The surface that this antibody covers is a mixed one. Greasy and aromatic side chains on strands and neighbouring loops lie beside a stretch of exposed backbone, with acidic and basic residues around them. It belongs to an N-acetyltransferase domain-containing protein from the lancelet Branchiostoma, and the binder is an antibody Fv, a heavy-chain and a light-chain variable domain. The structures are computed models, and whether a change raises, lowers or preserves binding is likewise judged by computation, not measured.

Target sequence: MQASNVPQLIIREVERNNRNRRTFVQVSRDTCGENFSPGEDNRIFFGYQHTHPHEQPHTKQPIAVASVLPALPEDTHPSSNFRSRHYHMLTFLFVKRDFQQMGYGRHMTEHVQRVMTSSLPRPIRVQSAAKAVHFFEKLGYTAVGEPIECVCAGTFLFRTLQNMEKQVSS

Starting antibody, heavy chain then light chain: VH: QVQLQQPGSELVRPGASVKLSCKASGYDLFLNEAHWVKQRPGQGLEWIGNILKLFNFTNYNEKFKRKATLTVDTSSNTAYMELSSLTSEDSAVYFCTVNAFKYWGQGTSVTVSS VL: DVVMTQTPLSLPVSLGDQASISCRSSQSLLGSDGNTYLHWYLQKPGQSPKLLIYKASNRASGVPDRFSGSGSGTDFTLKISRVEAEDLGVYFCSQTLFREVTFGGGTKLEIK

Numbering runs sequentially along each chain, so it does not follow the usual antibody schemes. Binder residues are always marked heavy-chain or light-chain; all others belong to the target. In the starting model, the first two heavy-chain CDRs cover most of the site. Heavy-chain Asp28 forms a salt bridge with Arg83, heavy-chain Phe55 lies among Phe36, Phe92 and Phe158, and heavy-chain residues 33, 35 and 50 line the backbone around Val151. The light chain reaches Glu34, Glu149, Phe156 and Arg159. This design is the first template.

The first round combines heavy-chain Leu31Glu and Leu52Val with light-chain Tyr37Phe. In the template, heavy-chain Leu31, in CDR-H1, packs against Phe82, Arg83 and Gln127, and its backbone hydrogen-bonds to Gln127. Heavy-chain Leu52, in CDR-H2, only grazes Cys150 and Cys152, while light-chain Tyr37, in CDR-L1, rests on Arg159. Predicted affinity for the target: much worsened. The model finds no reliable placement for the variant, and the template stands. Glu31 probably suffers from putting a charge where a greasy side chain had packed, but the three mutations cannot be separated.

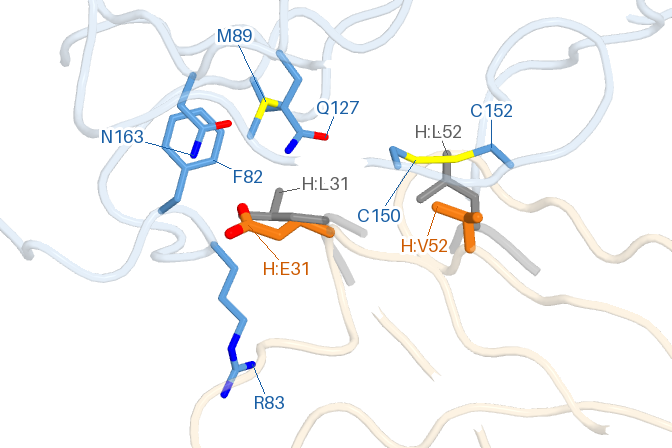
Heavy-chain Leu31Glu and Leu52Val near Phe82, Arg83, Gln127, Cys150 and Cys152, with the old side chains gray, the new ones orange and the target's residues blue. Only one of the repeated predictions is pictured each time, with dashes for its possible hydrogen bonds; the text follows the consensus of the predictions, so the two can differ.

The second round pairs light-chain Thr96Gly with Arg99Tyr, both in CDR-L3. Thr96 packs on Val151 and its backbone hydrogen-bonds to Arg159; Arg99 forms a salt bridge with Glu34. The predicted outcome of the pair for engagement of the target is a large loss, so the template is unchanged. No dependable pose emerges. Tyrosine has no positive charge to offer Glu34, which likely contributes, though the glycine may matter too.

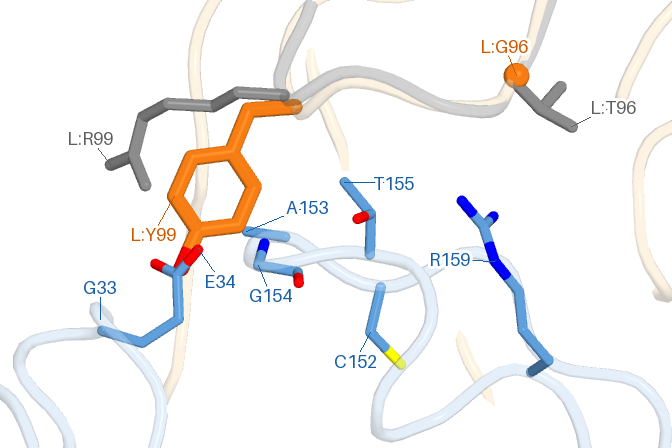
Light-chain Thr96Gly and Arg99Tyr, laid onto the earlier design's pose, near Glu34, Ala153, Gly154 and Arg159.

The third round brings together heavy-chain Leu52Pro and Phe57Tyr with light-chain Asp33Thr. Leu52 touches Cys150 and Cys152 lightly, heavy-chain Phe57 packs on Phe36 and Ala153 from CDR-H2, and light-chain Asp33 sits at the edge of Arg159. Modelled in complex with the target, the variant is seemingly a far weaker binder, and the template is kept. Its position on the target is uncertain. One plausible cost is the loss of a negative charge beside Arg159, but the round does not show which mutation does the damage.

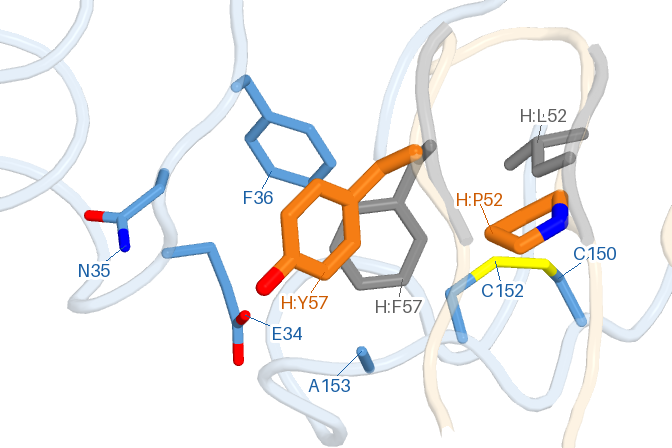
Heavy-chain Leu52Pro and Phe57Tyr, laid onto the earlier design's pose, near Phe36, Cys150, Cys152 and Ala153.

In the fourth round, heavy-chain Glu33Tyr joins light-chain Val101Ile. Glu33, in CDR-H1, packs along Cys150, Val151 and Cys152; light-chain Val101, in CDR-L3, lightly meets Val151. The pair is expected to weaken binding severely, and the template carries on. Again the variant has no trustworthy pose. Tyrosine replaces a compact, charged group with a bulky ring close to the target's backbone, which may be hard to accommodate.

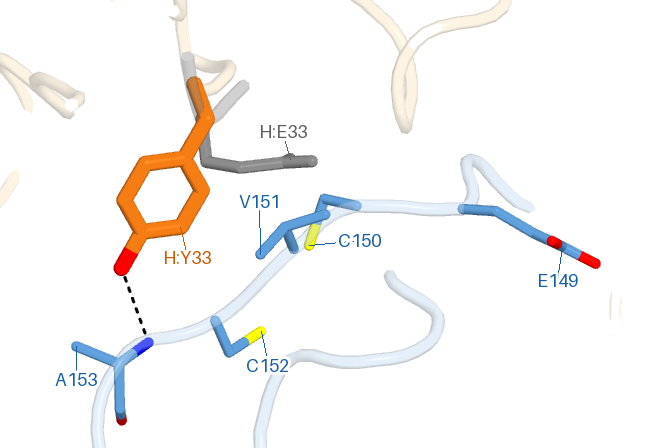
Heavy-chain Glu33Tyr near Glu149, Cys150, Val151 and Cys152.

The fifth round is a single mutation, heavy-chain Asn50Tyr. Asn50, in CDR-H2, hydrogen-bonds through its side chain to the backbone of Val151. Predicted affinity for the target: much worsened. The template keeps its asparagine. Here the loss belongs to one residue. The model places the variant without confidence, so no new contacts can be read, but tyrosine's much greater size is the likely obstacle.

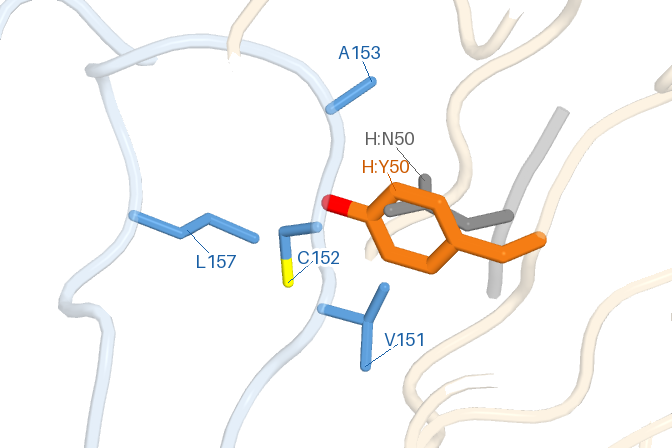
Heavy-chain Asn50Tyr near Val151, Cys152 and Ala153.

The sixth round combines heavy-chain Leu31Met and Phe57Trp with light-chain Tyr37Phe. The template's Leu31 holds Phe82, Arg83 and Gln127, Phe57 covers Phe36 and Ala153, and light-chain Tyr37 rests on Arg159. The predicted outcome for engagement of the target is a plain loss, and none of the three is adopted. The interface is not confidently modelled. All the new side chains are largely nonpolar, so greasiness alone does not seem to be enough; size and shape may count as well.

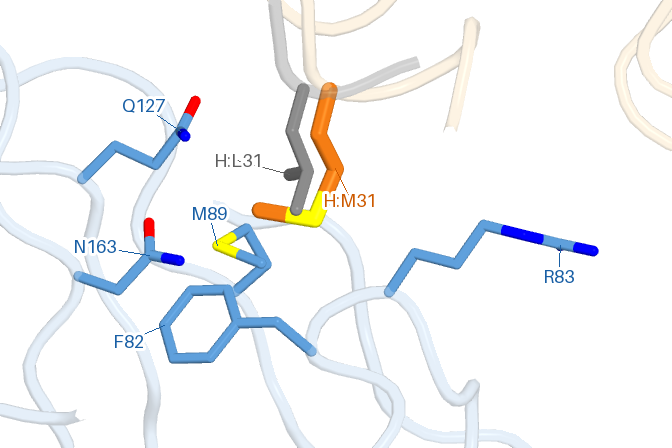
Heavy-chain Leu31Met near Phe82, Arg83, Met89 and Gln127.

In the seventh round, heavy-chain Phe55Lys is paired with light-chain Arg99Lys. Phe55, in CDR-H2, packs on Phe36, Phe92 and Phe158; light-chain Arg99 holds its salt bridge with Glu34. Modelled in complex with the target, the variant is seemingly a far stronger binder, and both lysines enter the template. Heavy-chain Lys55 still packs on Phe92 and Phe158 while its side chain hydrogen-bonds to the backbone of Thr91. Light-chain Lys99 keeps the salt bridge. Nearby, heavy-chain Leu54 gains Met89, and heavy-chain Asn56 hydrogen-bonds to the backbone of Ser37 and Pro38. Lysine's long chain can plausibly serve greasy and polar neighbours together, but the credit remains shared.

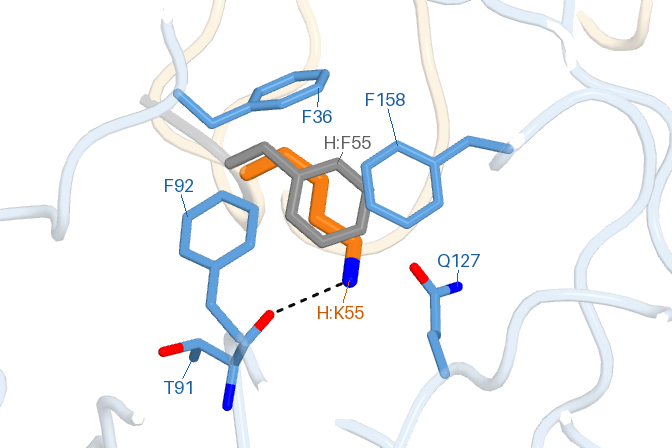
Heavy-chain Phe55Lys near Phe36, Thr91, Phe92 and Phe158.

The eighth round changes neighbours in CDR-H2: heavy-chain Asn56Thr and Phe57Thr. In the current template, Asn56 hydrogen-bonds to the backbone of Ser37 and Pro38 and packs on Pro38 and Gly39, while Phe57 packs on Phe36, Cys152 and Ala153. The double mutation is expected to weaken binding greatly, so both original residues stay. Thr56 keeps the bond to Ser37 but loses Pro38, and Thr57 keeps only Phe36. A new contact between heavy-chain Asn32 and Ile148 does not make up for this. Threonine is smaller than either residue it replaces, which fits the thinner contact.

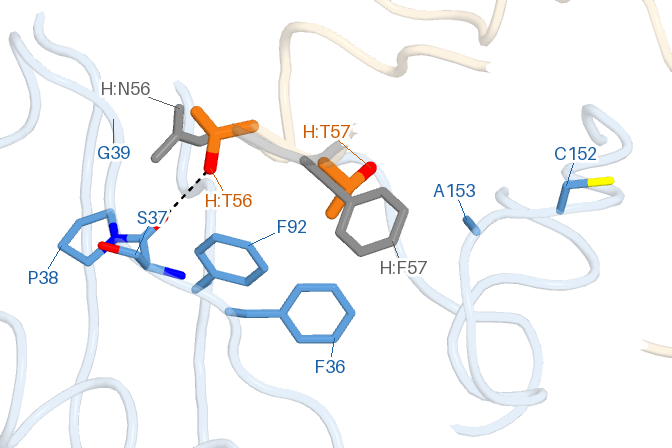
Heavy-chain Asn56Thr and Phe57Thr near Phe36, Ser37, Pro38, Gly39 and Ala153.

The ninth round sets heavy-chain Leu54Asn beside Lys55Ile. Leu54 packs on Met89 and Gln127; Lys55 packs on Phe92 and Phe158 and bonds to the backbone of Thr91. Predicted affinity for the target: much worsened. The template retains leucine and lysine. No secure pose is found. Isoleucine lacks the amino group that reached Thr91, and asparagine offers Met89 a poorer greasy surface; either could contribute.

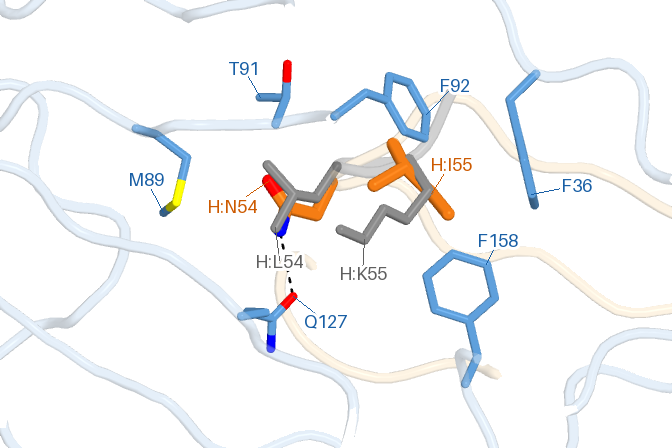
Heavy-chain Leu54Asn and Lys55Ile near Met89, Thr91, Phe92, Gln127 and Phe158.

The tenth round combines heavy-chain Glu33Met with Leu52Thr. Glu33 packs on Cys150 and Val151, and its side chain hydrogen-bonds to the backbone of Val151 and Cys152. Leu52 still only skims Cys150 and Cys152. The predicted outcome for engagement of the target is a plain loss, leaving the template as it was. Met33 packs on Cys152 alone, and Thr52 holds nothing steadily. Methionine cannot replace glutamate's charged, polar group, a likely part of the cost.

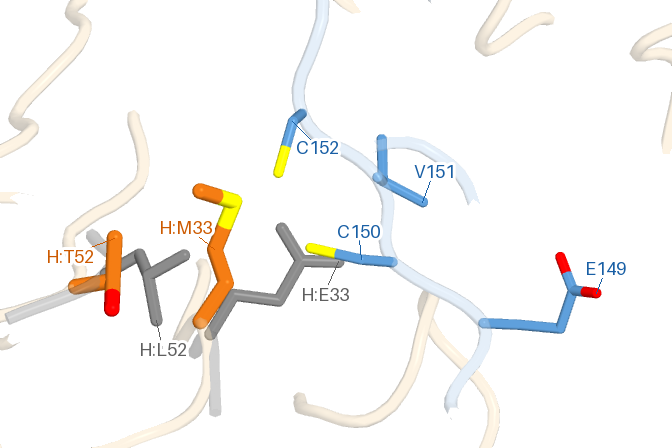
Heavy-chain Glu33Met and Leu52Thr near Cys150, Val151 and Cys152.

The eleventh round is light-chain Leu97Ala alone, in CDR-L3. Leu97 packs on Phe156, and its backbone hydrogen-bonds to Arg159. Modelled in complex with the target, the variant is seemingly about equal as a binder, and the template keeps Leu97. Ala97 makes only slight contact with Phe156 and Arg159. The leucine side chain therefore appears to add little here.

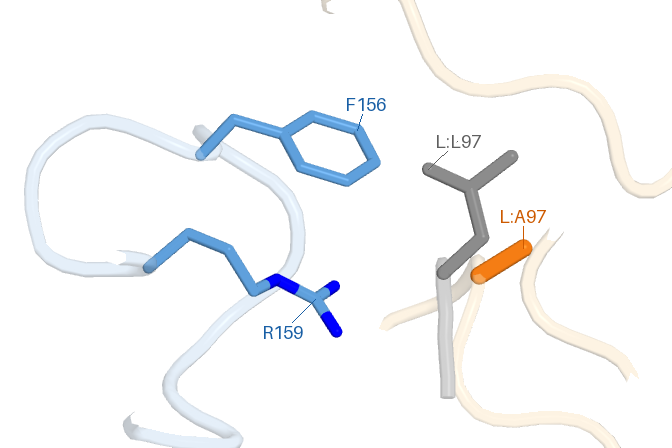
Light-chain Leu97Ala near Phe156 and Arg159.

The twelfth round joins heavy-chain Leu31Ile to Glu33Arg. Leu31 packs on Phe82 and Arg83 with its backbone bonded to Gln127; Glu33 packs on Cys150 and Val151 and bonds to the backbone of Val151 and Cys152. The pair is expected to weaken binding greatly, and the template does not change. The variant's pose is unreliable. Arginine reverses the charge at position 33 and adds bulk, which may disturb that polar contact, but the isoleucine cannot be excluded.

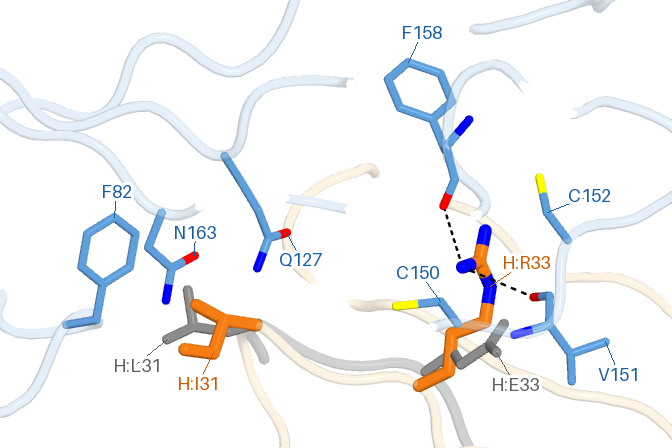
Heavy-chain Leu31Ile and Glu33Arg near Phe82, Gln127, Val151 and Cys152.

The thirteenth round unites heavy-chain Leu52Phe and Asn99Asp with light-chain Leu97Ala. Leu52 grazes Cys150 and Cys152, heavy-chain Asn99 in CDR-H3 has no steady contact, and light-chain Leu97 has the contacts already described. Predicted affinity for the target: much improved. All three mutations join the template. Phe52 now packs on Cys150, Cys152 and Leu161, Asp99 comes only lightly against Glu149, and Ala97 again touches little. Heavy-chain Leu54 trades Met89 for Thr91, heavy-chain Phe57 gains Glu34, and heavy-chain Lys55 gives up its bond to Thr91. The broader aromatic ring at position 52 is a plausible source of the gain, although no round isolates it.

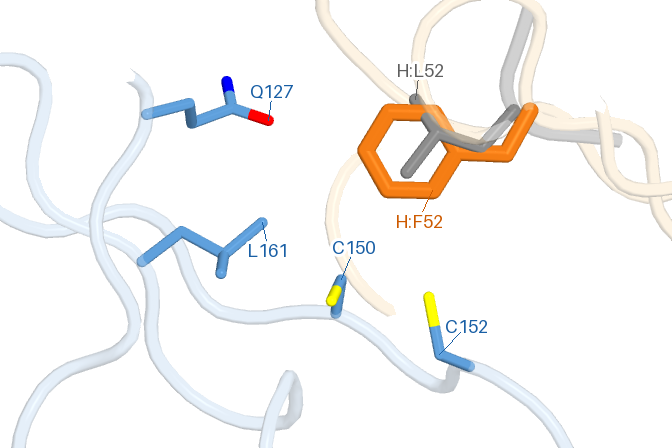
Heavy-chain Leu52Phe near Cys150, Cys152 and Leu161.

The fourteenth round gathers heavy-chain Glu33Arg and Ala100Pro with light-chain Ser32Thr. Glu33 packs on Cys150 and Val151 and bonds to the backbone of Val151; heavy-chain Ala100, in CDR-H3, brushes Val151; light-chain Ser32, in CDR-L1, brushes Phe156. The predicted outcome for engagement of the target is a large loss, and the template is untouched. Arg33 keeps Val151 but loses Cys150, Pro100 packs on Val151, and Thr32 has no steady contact. Heavy-chain Lys55 regains Thr91 but leaves Phe36. Arginine's size and reversed charge may again suit this spot poorly, though the contacts do not settle the matter.

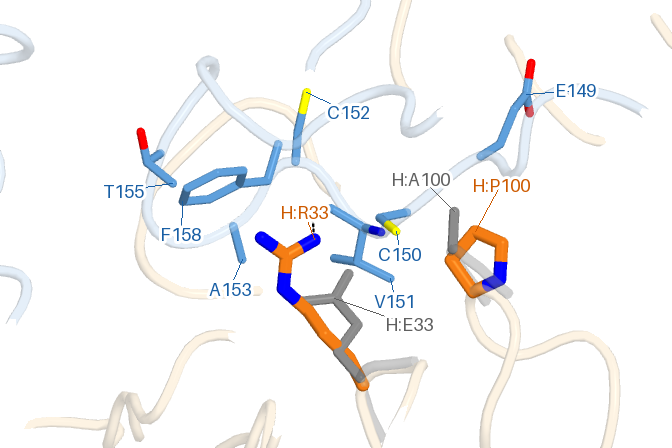
Heavy-chain Glu33Arg and Ala100Pro near Glu149, Cys150, Val151 and Cys152.

The fifteenth round makes heavy-chain Ala100Pro by itself. Ala100 does little more than brush Val151. Modelled in complex with the target, the variant is seemingly a stronger binder, by a plain margin, and Pro100 enters the template. It packs on Glu149, Cys150 and Val151. Heavy-chain Glu33 now also bonds to the backbone of Cys152, while heavy-chain Phe101 loses Val151 and heavy-chain Phe57 exchanges Glu34 for Cys152. Proline's larger nonpolar surface probably helps, and the gain belongs to this mutation alone.

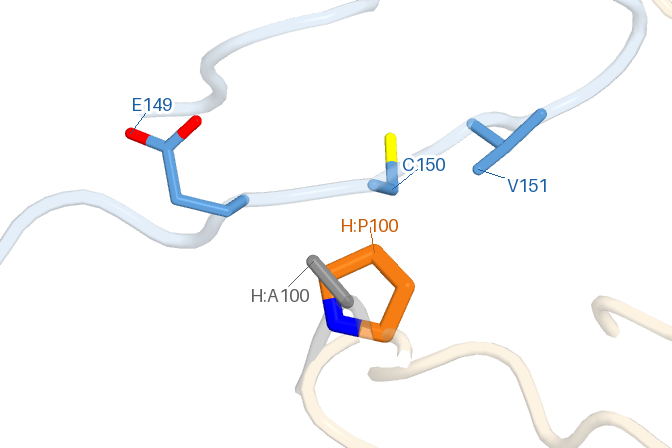
Heavy-chain Ala100Pro near Glu149, Cys150 and Val151.

The overall best is this last template, with heavy-chain Phe52, Lys55, Asp99 and Pro100 and light-chain Ala97 and Lys99. It is predicted to bind far better than the starting antibody, with a confidently modelled interface; whether it binds in reality is unknown.

Best design, heavy chain then light chain: VH: QVQLQQPGSELVRPGASVKLSCKASGYDLFLNEAHWVKQRPGQGLEWIGNIFKLKNFTNYNEKFKRKATLTVDTSSNTAYMELSSLTSEDSAVYFCTVDPFKYWGQGTSVTVSS VL: DVVMTQTPLSLPVSLGDQASISCRSSQSLLGSDGNTYLHWYLQKPGQSPKLLIYKASNRASGVPDRFSGSGSGTDFTLKISRVEAEDLGVYFCSQTAFKEVTFGGGTKLEIK

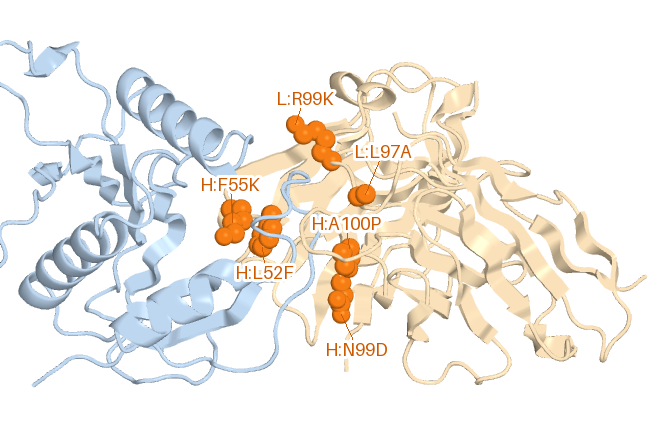
The whole complex, with the target pale blue, the binder pale orange and the side chains that differ from the start shown as orange spheres.

What this target wants, as far as the predictions favor anything, is a heavy chain that combines greasy contact with polar contact to the backbone. Around Cys150 to Cys152, they favor a compact polar residue at heavy-chain 50, where tyrosine alone is costly, and glutamate at 33, where tyrosine, methionine and arginine all appear in losing combinations. Heavy-chain 52 seems to want a large aromatic side chain: phenylalanine arrives with a large gain, while valine, proline and threonine accompany losses. Proline at heavy-chain 100 has the clearest support.

Toward Phe36, Phe92 and Phe158, a long side chain with a charged end, lysine at heavy-chain 55, looks better than phenylalanine or isoleucine, though it was always changed in company. Keeping leucine at heavy-chain 31 and 54, asparagine at 56 and phenylalanine at 57 is the cautious choice, since every replacement tried there sits in a losing combination. On the light chain, a positive charge at 99 suits Glu34, whereas position 97 tolerates alanine. The things to avoid are bulk at heavy-chain 50 and, with less certainty, loss of glutamate at heavy-chain 33, small side chains at 52 and loss of the positive charge at light-chain 99.